Researcher: The target is a CARD domain-containing protein from Euteleostomi, possibly just one domain of it.

Target sequence: MENGTCDDVEELWEKVECKRYELSRCISPAKLTPYLRQCKVLDEQDEDEILNSLLLVSKANRTSRLLDILHTKGERGYVAFLESLEFYYPDQYKLVTGKEPTRRFSTIVVEEGHEGLTQFLMNEVMKLQQQSKVKTLQSVELSRKNCTLEDEQKKMRLANQELQAFQQRYNKLREERNTYSDELLRVKTRTTSWP

Starting minibinder sequence: SELEKMEGIYKMIKFFFENSKLSAKELMKIIKILLELAASVIQEARKAEEGLKKKYIKLAKQIIKLLLKVEKEYKKVKKEEEANN

Modeller: None of these binders has been made or tested, so every structure and outcome is a computed prediction.

Researcher: The first round puts E36F+E71Y into the starting binder, our initial template.

Modeller: Predicted binding is far weaker, and the binder has no reliable placement. In the template, E36 hydrogen-bonds to the backbone of target F105, and E71 to target H114 and T118. Bulky rings may be poor substitutes at these polar contacts.

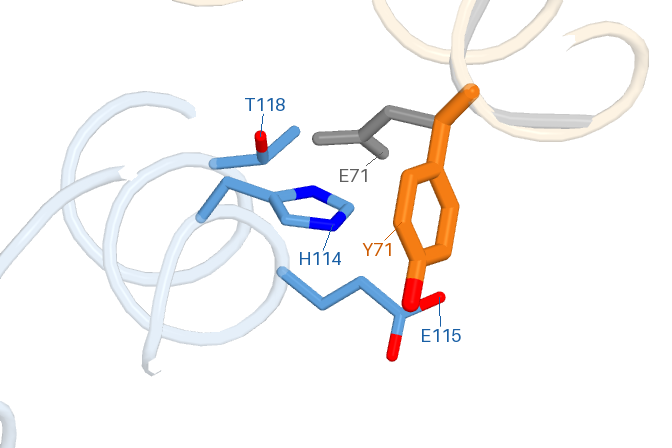
E71Y laid onto the template's pose near target H114, E115 and T118, with the old side chain gray, the new one orange and target residues blue. Only one of the repeated predictions is pictured each time, with dashes for its possible hydrogen bonds; the text goes by what most predictions agree on, which may be fewer bonds.

Researcher: What about L35K+S40L+Y74F?

Modeller: It is far inferior by the score, with no trustworthy pose. Binder S40 and Y74 only graze the target, but L35 nestles against target F105, V110, H114 and L117. Burying a charge there is the likeliest problem.

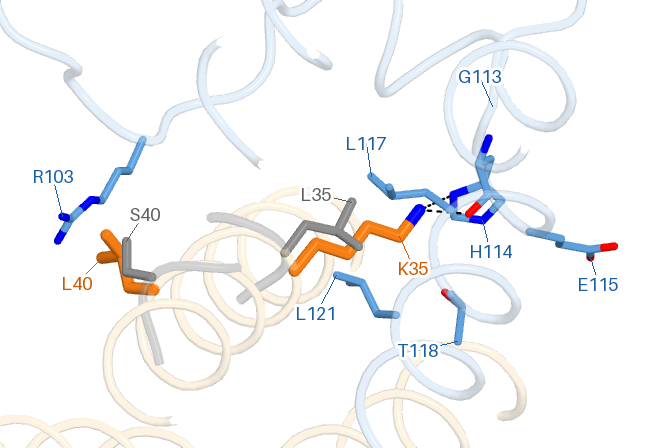
L35K and S40L with target R103, H114, L117 and L121.

Researcher: Next is E50T+E71K.

Modeller: The pair is predicted to diminish binding sharply. T50 loses the hydrogen bond to target S132. K71 forms a salt bridge with target E115 and still bonds to T118, but leaves H114. Binder L68 also slips off target T118.

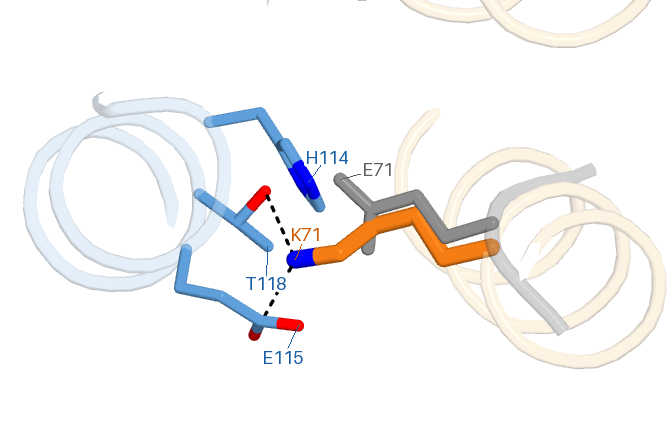
E71K with target H114, E115 and T118.

Researcher: And K32F+L35M+I42A?

Modeller: This is predicted to bind much more weakly, and its placement is uncertain. The template's K32 and L35 rest against target V110, while I42 reaches target F87, L121 and V125. Alanine could leave a cavity there, though any of the replacements may contribute.

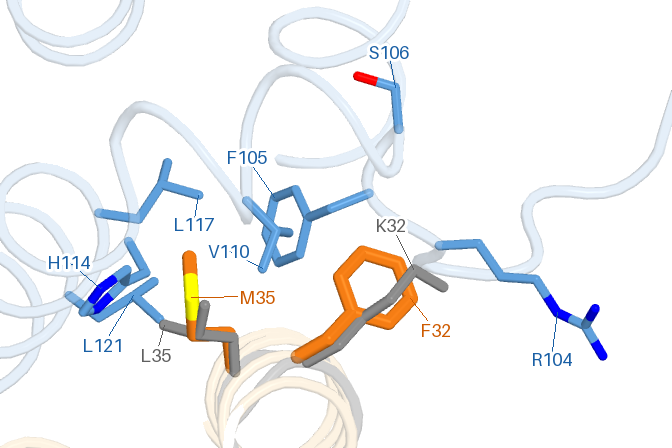
L35M and K32F laid onto the template's pose near target F105, V110 and L117.

Researcher: How does I42V+E50V do?

Modeller: It is inferior by the score. The shorter V42 keeps target F87 but no longer reaches L121 or V125. V50 cannot hydrogen-bond to target S132 and merely brushes T136. Both losses plausibly matter.

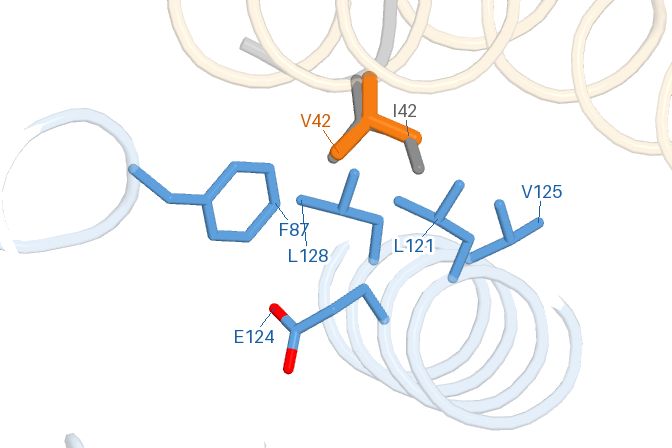
I42V with target F87, L121 and V125.

Researcher: What does M28R+L68H do?

Modeller: It is predicted to diminish binding. R28 gains a salt bridge with target E111 but gives up methionine's contact with H114. H68 hardly reaches target T118, which leucine lay against. The charge pair apparently does not repay the lost packing.

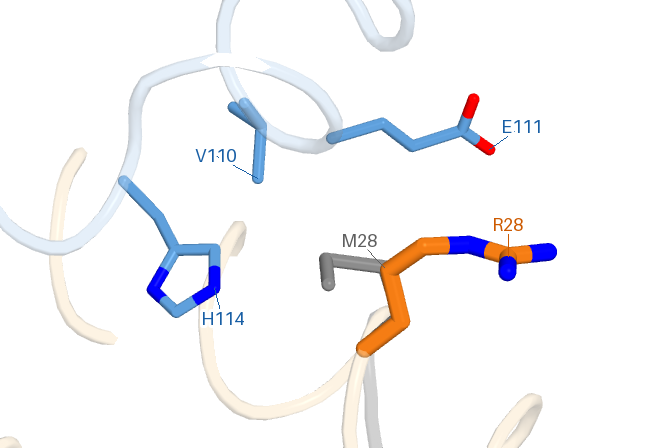
M28R with target V110, E111 and H114.

Researcher: Then A39L+I64L?

Modeller: This is predicted to bind far more tightly and becomes the template. Alanine at 39 touched target F87 and F105; leucine also reaches target Y35 and L121, apparently filling a hydrophobic pocket. L64 keeps isoleucine's partners, target L121, M122 and V125, which suggests L39 matters more, though neither is tried alone. Elsewhere, binder E2 gains a salt bridge with target R103, and binder K32 a hydrogen bond to the backbone of target I108.

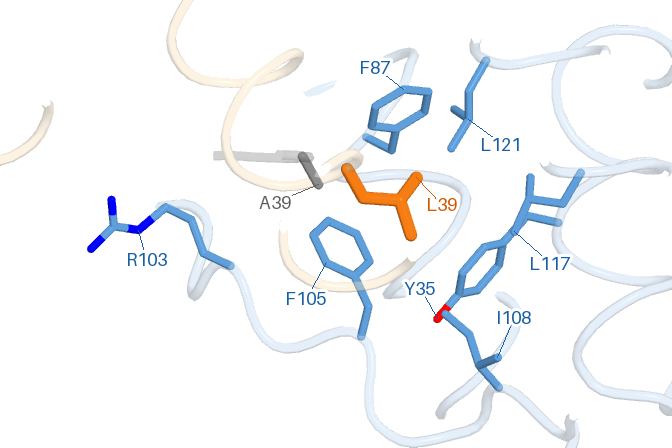
A39L with target Y35, F87, F105 and L121.

Researcher: What happens with M28V+Y74N?

Modeller: The score is essentially unchanged, so the template stays. V28 meets target V110 just as methionine does, and N74 loses only a glancing contact with target E112. Both positions seem to tolerate these smaller residues.

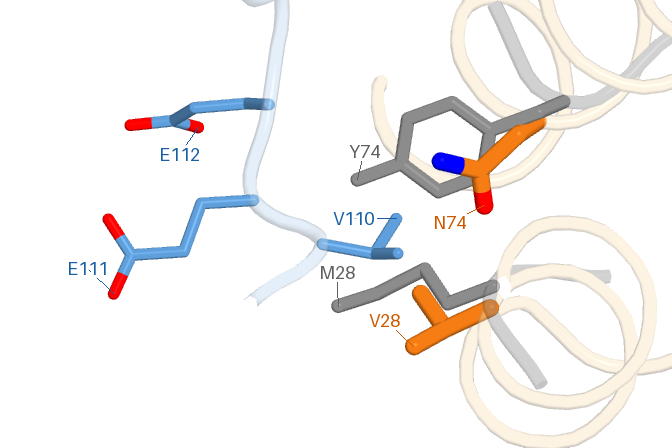
M28V and Y74N with target V110, E111 and E112.

Researcher: Now E2Q+L39Y+Y74W.

Modeller: Predicted binding is much weaker. Q2 drops the salt bridge with target R103. Y39 hydrogen-bonds to the backbone of target F87 but loses target Y35 and L121, so tyrosine may not fit where leucine does. W74 gains target H114 without rescuing the design.

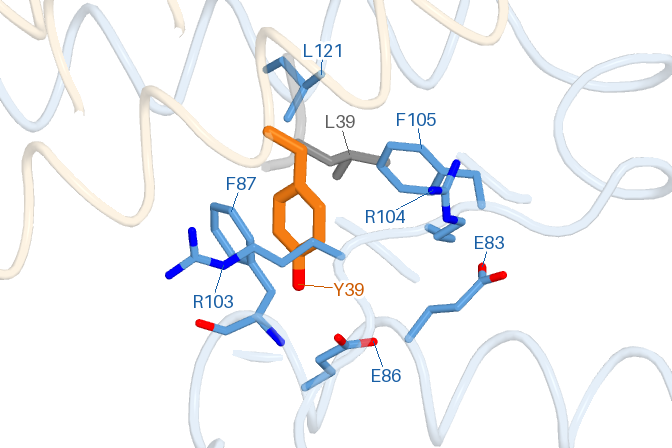
L39Y with target F87, R103, F105 and L121.

Researcher: What about E44Q+L64K+L68W?

Modeller: It is far inferior by the score, and no dependable pose emerges. Q44 lacks the charge that pairs with target R103. K64 would bring a charge against hydrophobic target L121, M122 and V125, and W68 might crowd target T118 and M122, where leucine fits.

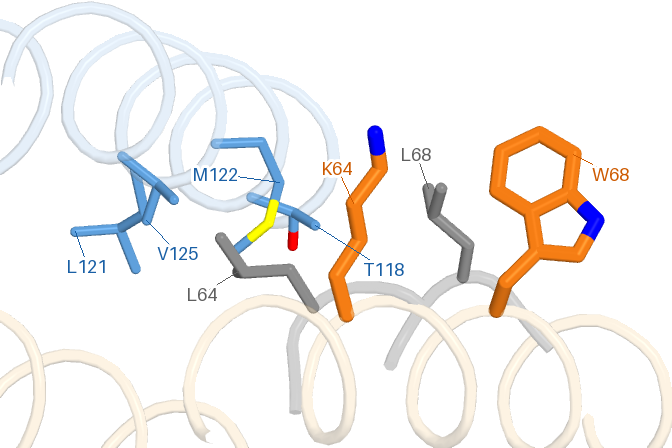
L64K and L68W with target T118, L121, M122 and V125.

Researcher: And I31F+E71Q?

Modeller: That is predicted to bind more weakly. F31 touches target V110, as isoleucine does. Q71 removes the like charge beside target E115 but loses the hydrogen bond to T118. Binder K32 also loses its bond to target I108, so lost hydrogen bonding may outweigh the eased repulsion.

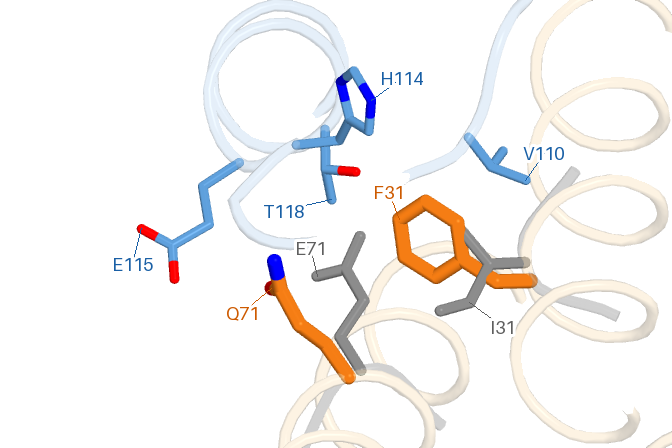
E71Q and I31F with target V110, E115 and T118.

Researcher: How does K32N+A45V+E50D fare?

Modeller: It is predicted to diminish binding greatly. N32 touches target V110 but loses the bond to the I108 backbone. V45 sits more closely against target L128 than alanine, and D50 trades the hydrogen bond to target S132 for a salt bridge with K135. The shorter side chains at 32 and 50 may fall short of their former partners.

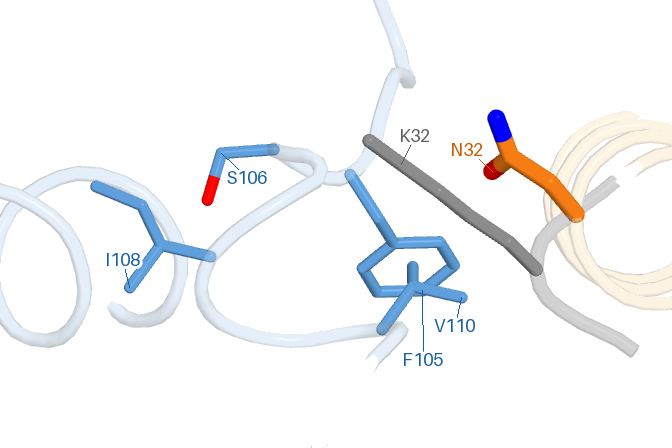
K32N with target F105, I108 and V110.

Researcher: Next comes L64Y+E71K.

Modeller: By the score, it is far inferior. Y64 keeps target M122 but shifts toward T118, away from L121 and V125, perhaps because the ring is too large. K71 turns repulsion from target E115 into a salt bridge, yet that pairing again accompanies a poorer design.

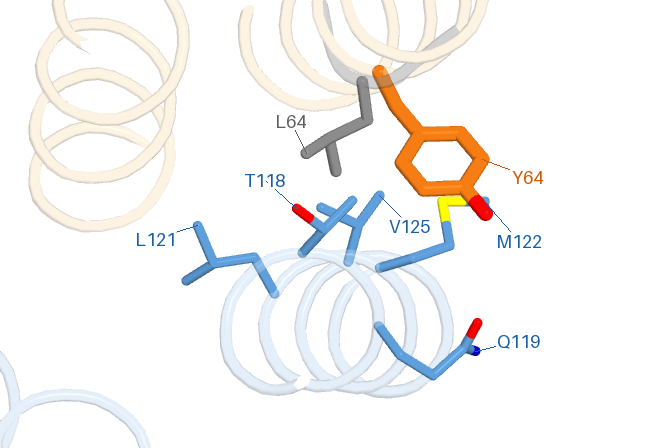
L64Y with target T118, L121, M122 and V125.

Researcher: What of M28W+L67N?

Modeller: Expect much weaker binding. W28 extends from target V110 across E111 and H114, and N67 swaps leucine's nonpolar contact with target T118 for a hydrogen bond. Binder K32 and L35 lose their contacts with target I108, which may matter, but the contacts do not readily explain so large a drop.

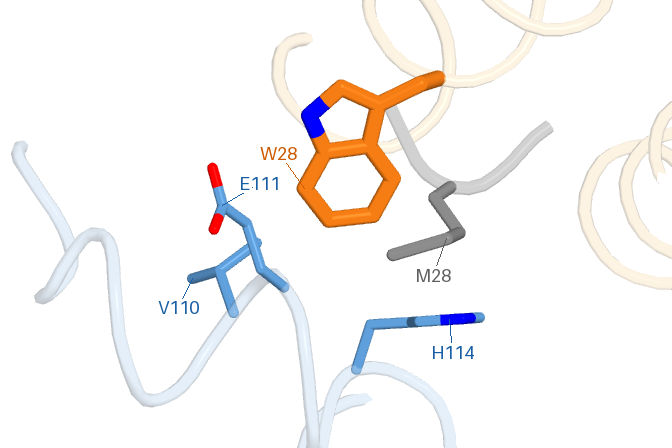
M28W with target V110, E111 and H114.

Researcher: And I31F+Q43L?

Modeller: It is inferior by the score. F31 adds target H114 to V110. L43 lies against target E86 and F87 but cannot make glutamine's hydrogen bonds to the side chain and backbone of E86. That may be costly, though F31 also appeared in an earlier weaker design.

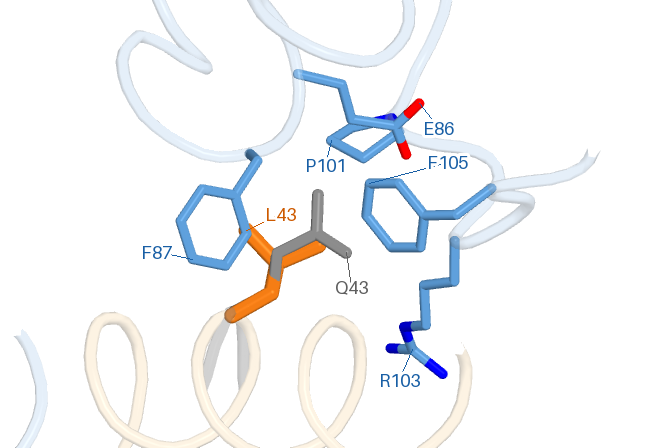
Q43L with target E86, F87 and F105.

Researcher: What does S40Q+K61F+E71D give?

Modeller: It is predicted to boost binding and becomes the template. Where serine only skimmed the target, Q40 hydrogen-bonds to the backbone of target R103 and rests against F105. F61 gives up lysine's hydrogen bond to target Q129 but spreads over M122, V125, M126 and Q129, a largely nonpolar surface suited to a ring. D71 bonds to target H114 instead of T118, still near the like charge of E115. Their shares of the gain cannot be separated.

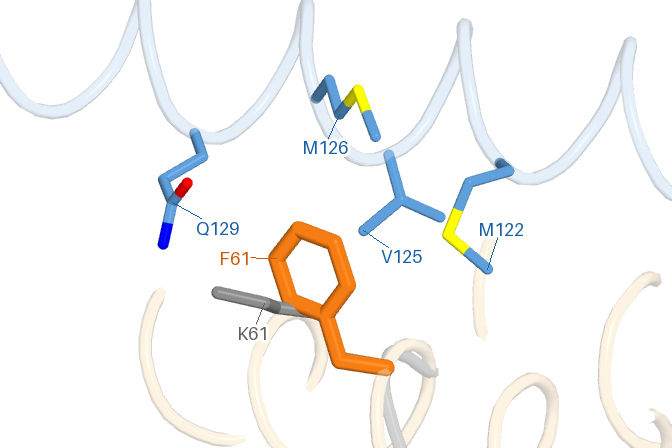
K61F with target M122, V125, M126 and Q129.

Researcher: Then E36A+I42F+R46V?

Modeller: The variant is predicted to bind far more weakly. A36 loses target I108, and F42 moves off target F87 and L121 toward E124 and L128. V46 forfeits arginine's hydrogen bond to the target F87 backbone, its contact with Y88 and its salt bridge with E124, probably a major loss.

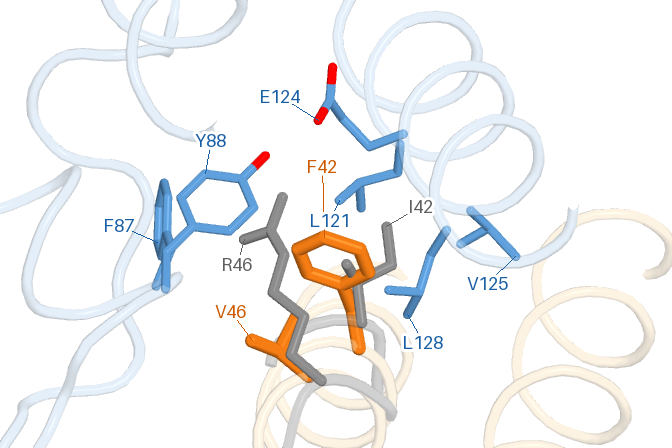
I42F and R46V with target F87, Y88, L121, E124 and L128.

Researcher: Which design is best overall?

Modeller: The one carrying A39L+S40Q+K61F+I64L+E71D. It is far superior to the start by the score, with a confidently predicted interface.

Its sequence: SELEKMEGIYKMIKFFFENSKLSAKELMKIIKILLELALQVIQEARKAEEGLKKKYIKLAFQILKLLLKVDKEYKKVKKEEEANN

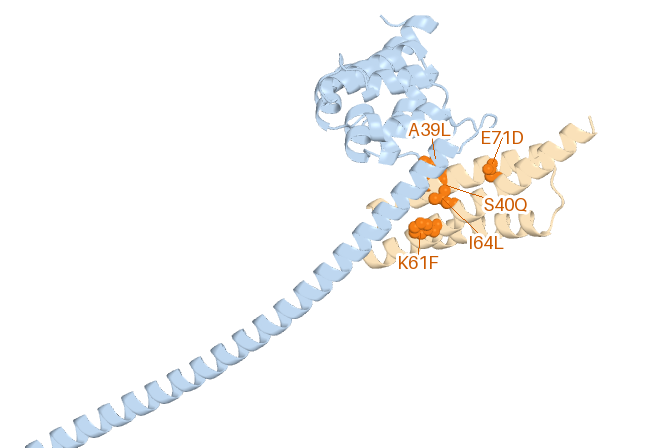
The final complex, target pale blue and binder pale orange, with side chains that differ from the start as orange spheres.

Researcher: What does this target want from a binder?

Modeller: The predictions favor a well-fitted hydrophobic core on the binder's second and third helices, although the replacements always come in groups, leaving individual preferences inferred. Binder L35, L39, I42 and L64 supply aliphatic side chains for target Y35, F87, F105, L117, L121, M122 and V125, while binder F61 extends the cover to target M126.

Around that core, they favor polar side chains with enough reach. Binder K32, Q40 and R46 bond to the target backbone, binder Q43 and E50 to target E86 and S132, and binder D71 to target H114. Binder E2 and E44 pair with target R103, and binder R46 with target E124.

They disfavor charges in the core, shrinking binder position 42, aromatic rings at 31, 39, 42 or 64, and giving up those hydrogen bonds merely for a salt bridge or a nonpolar contact.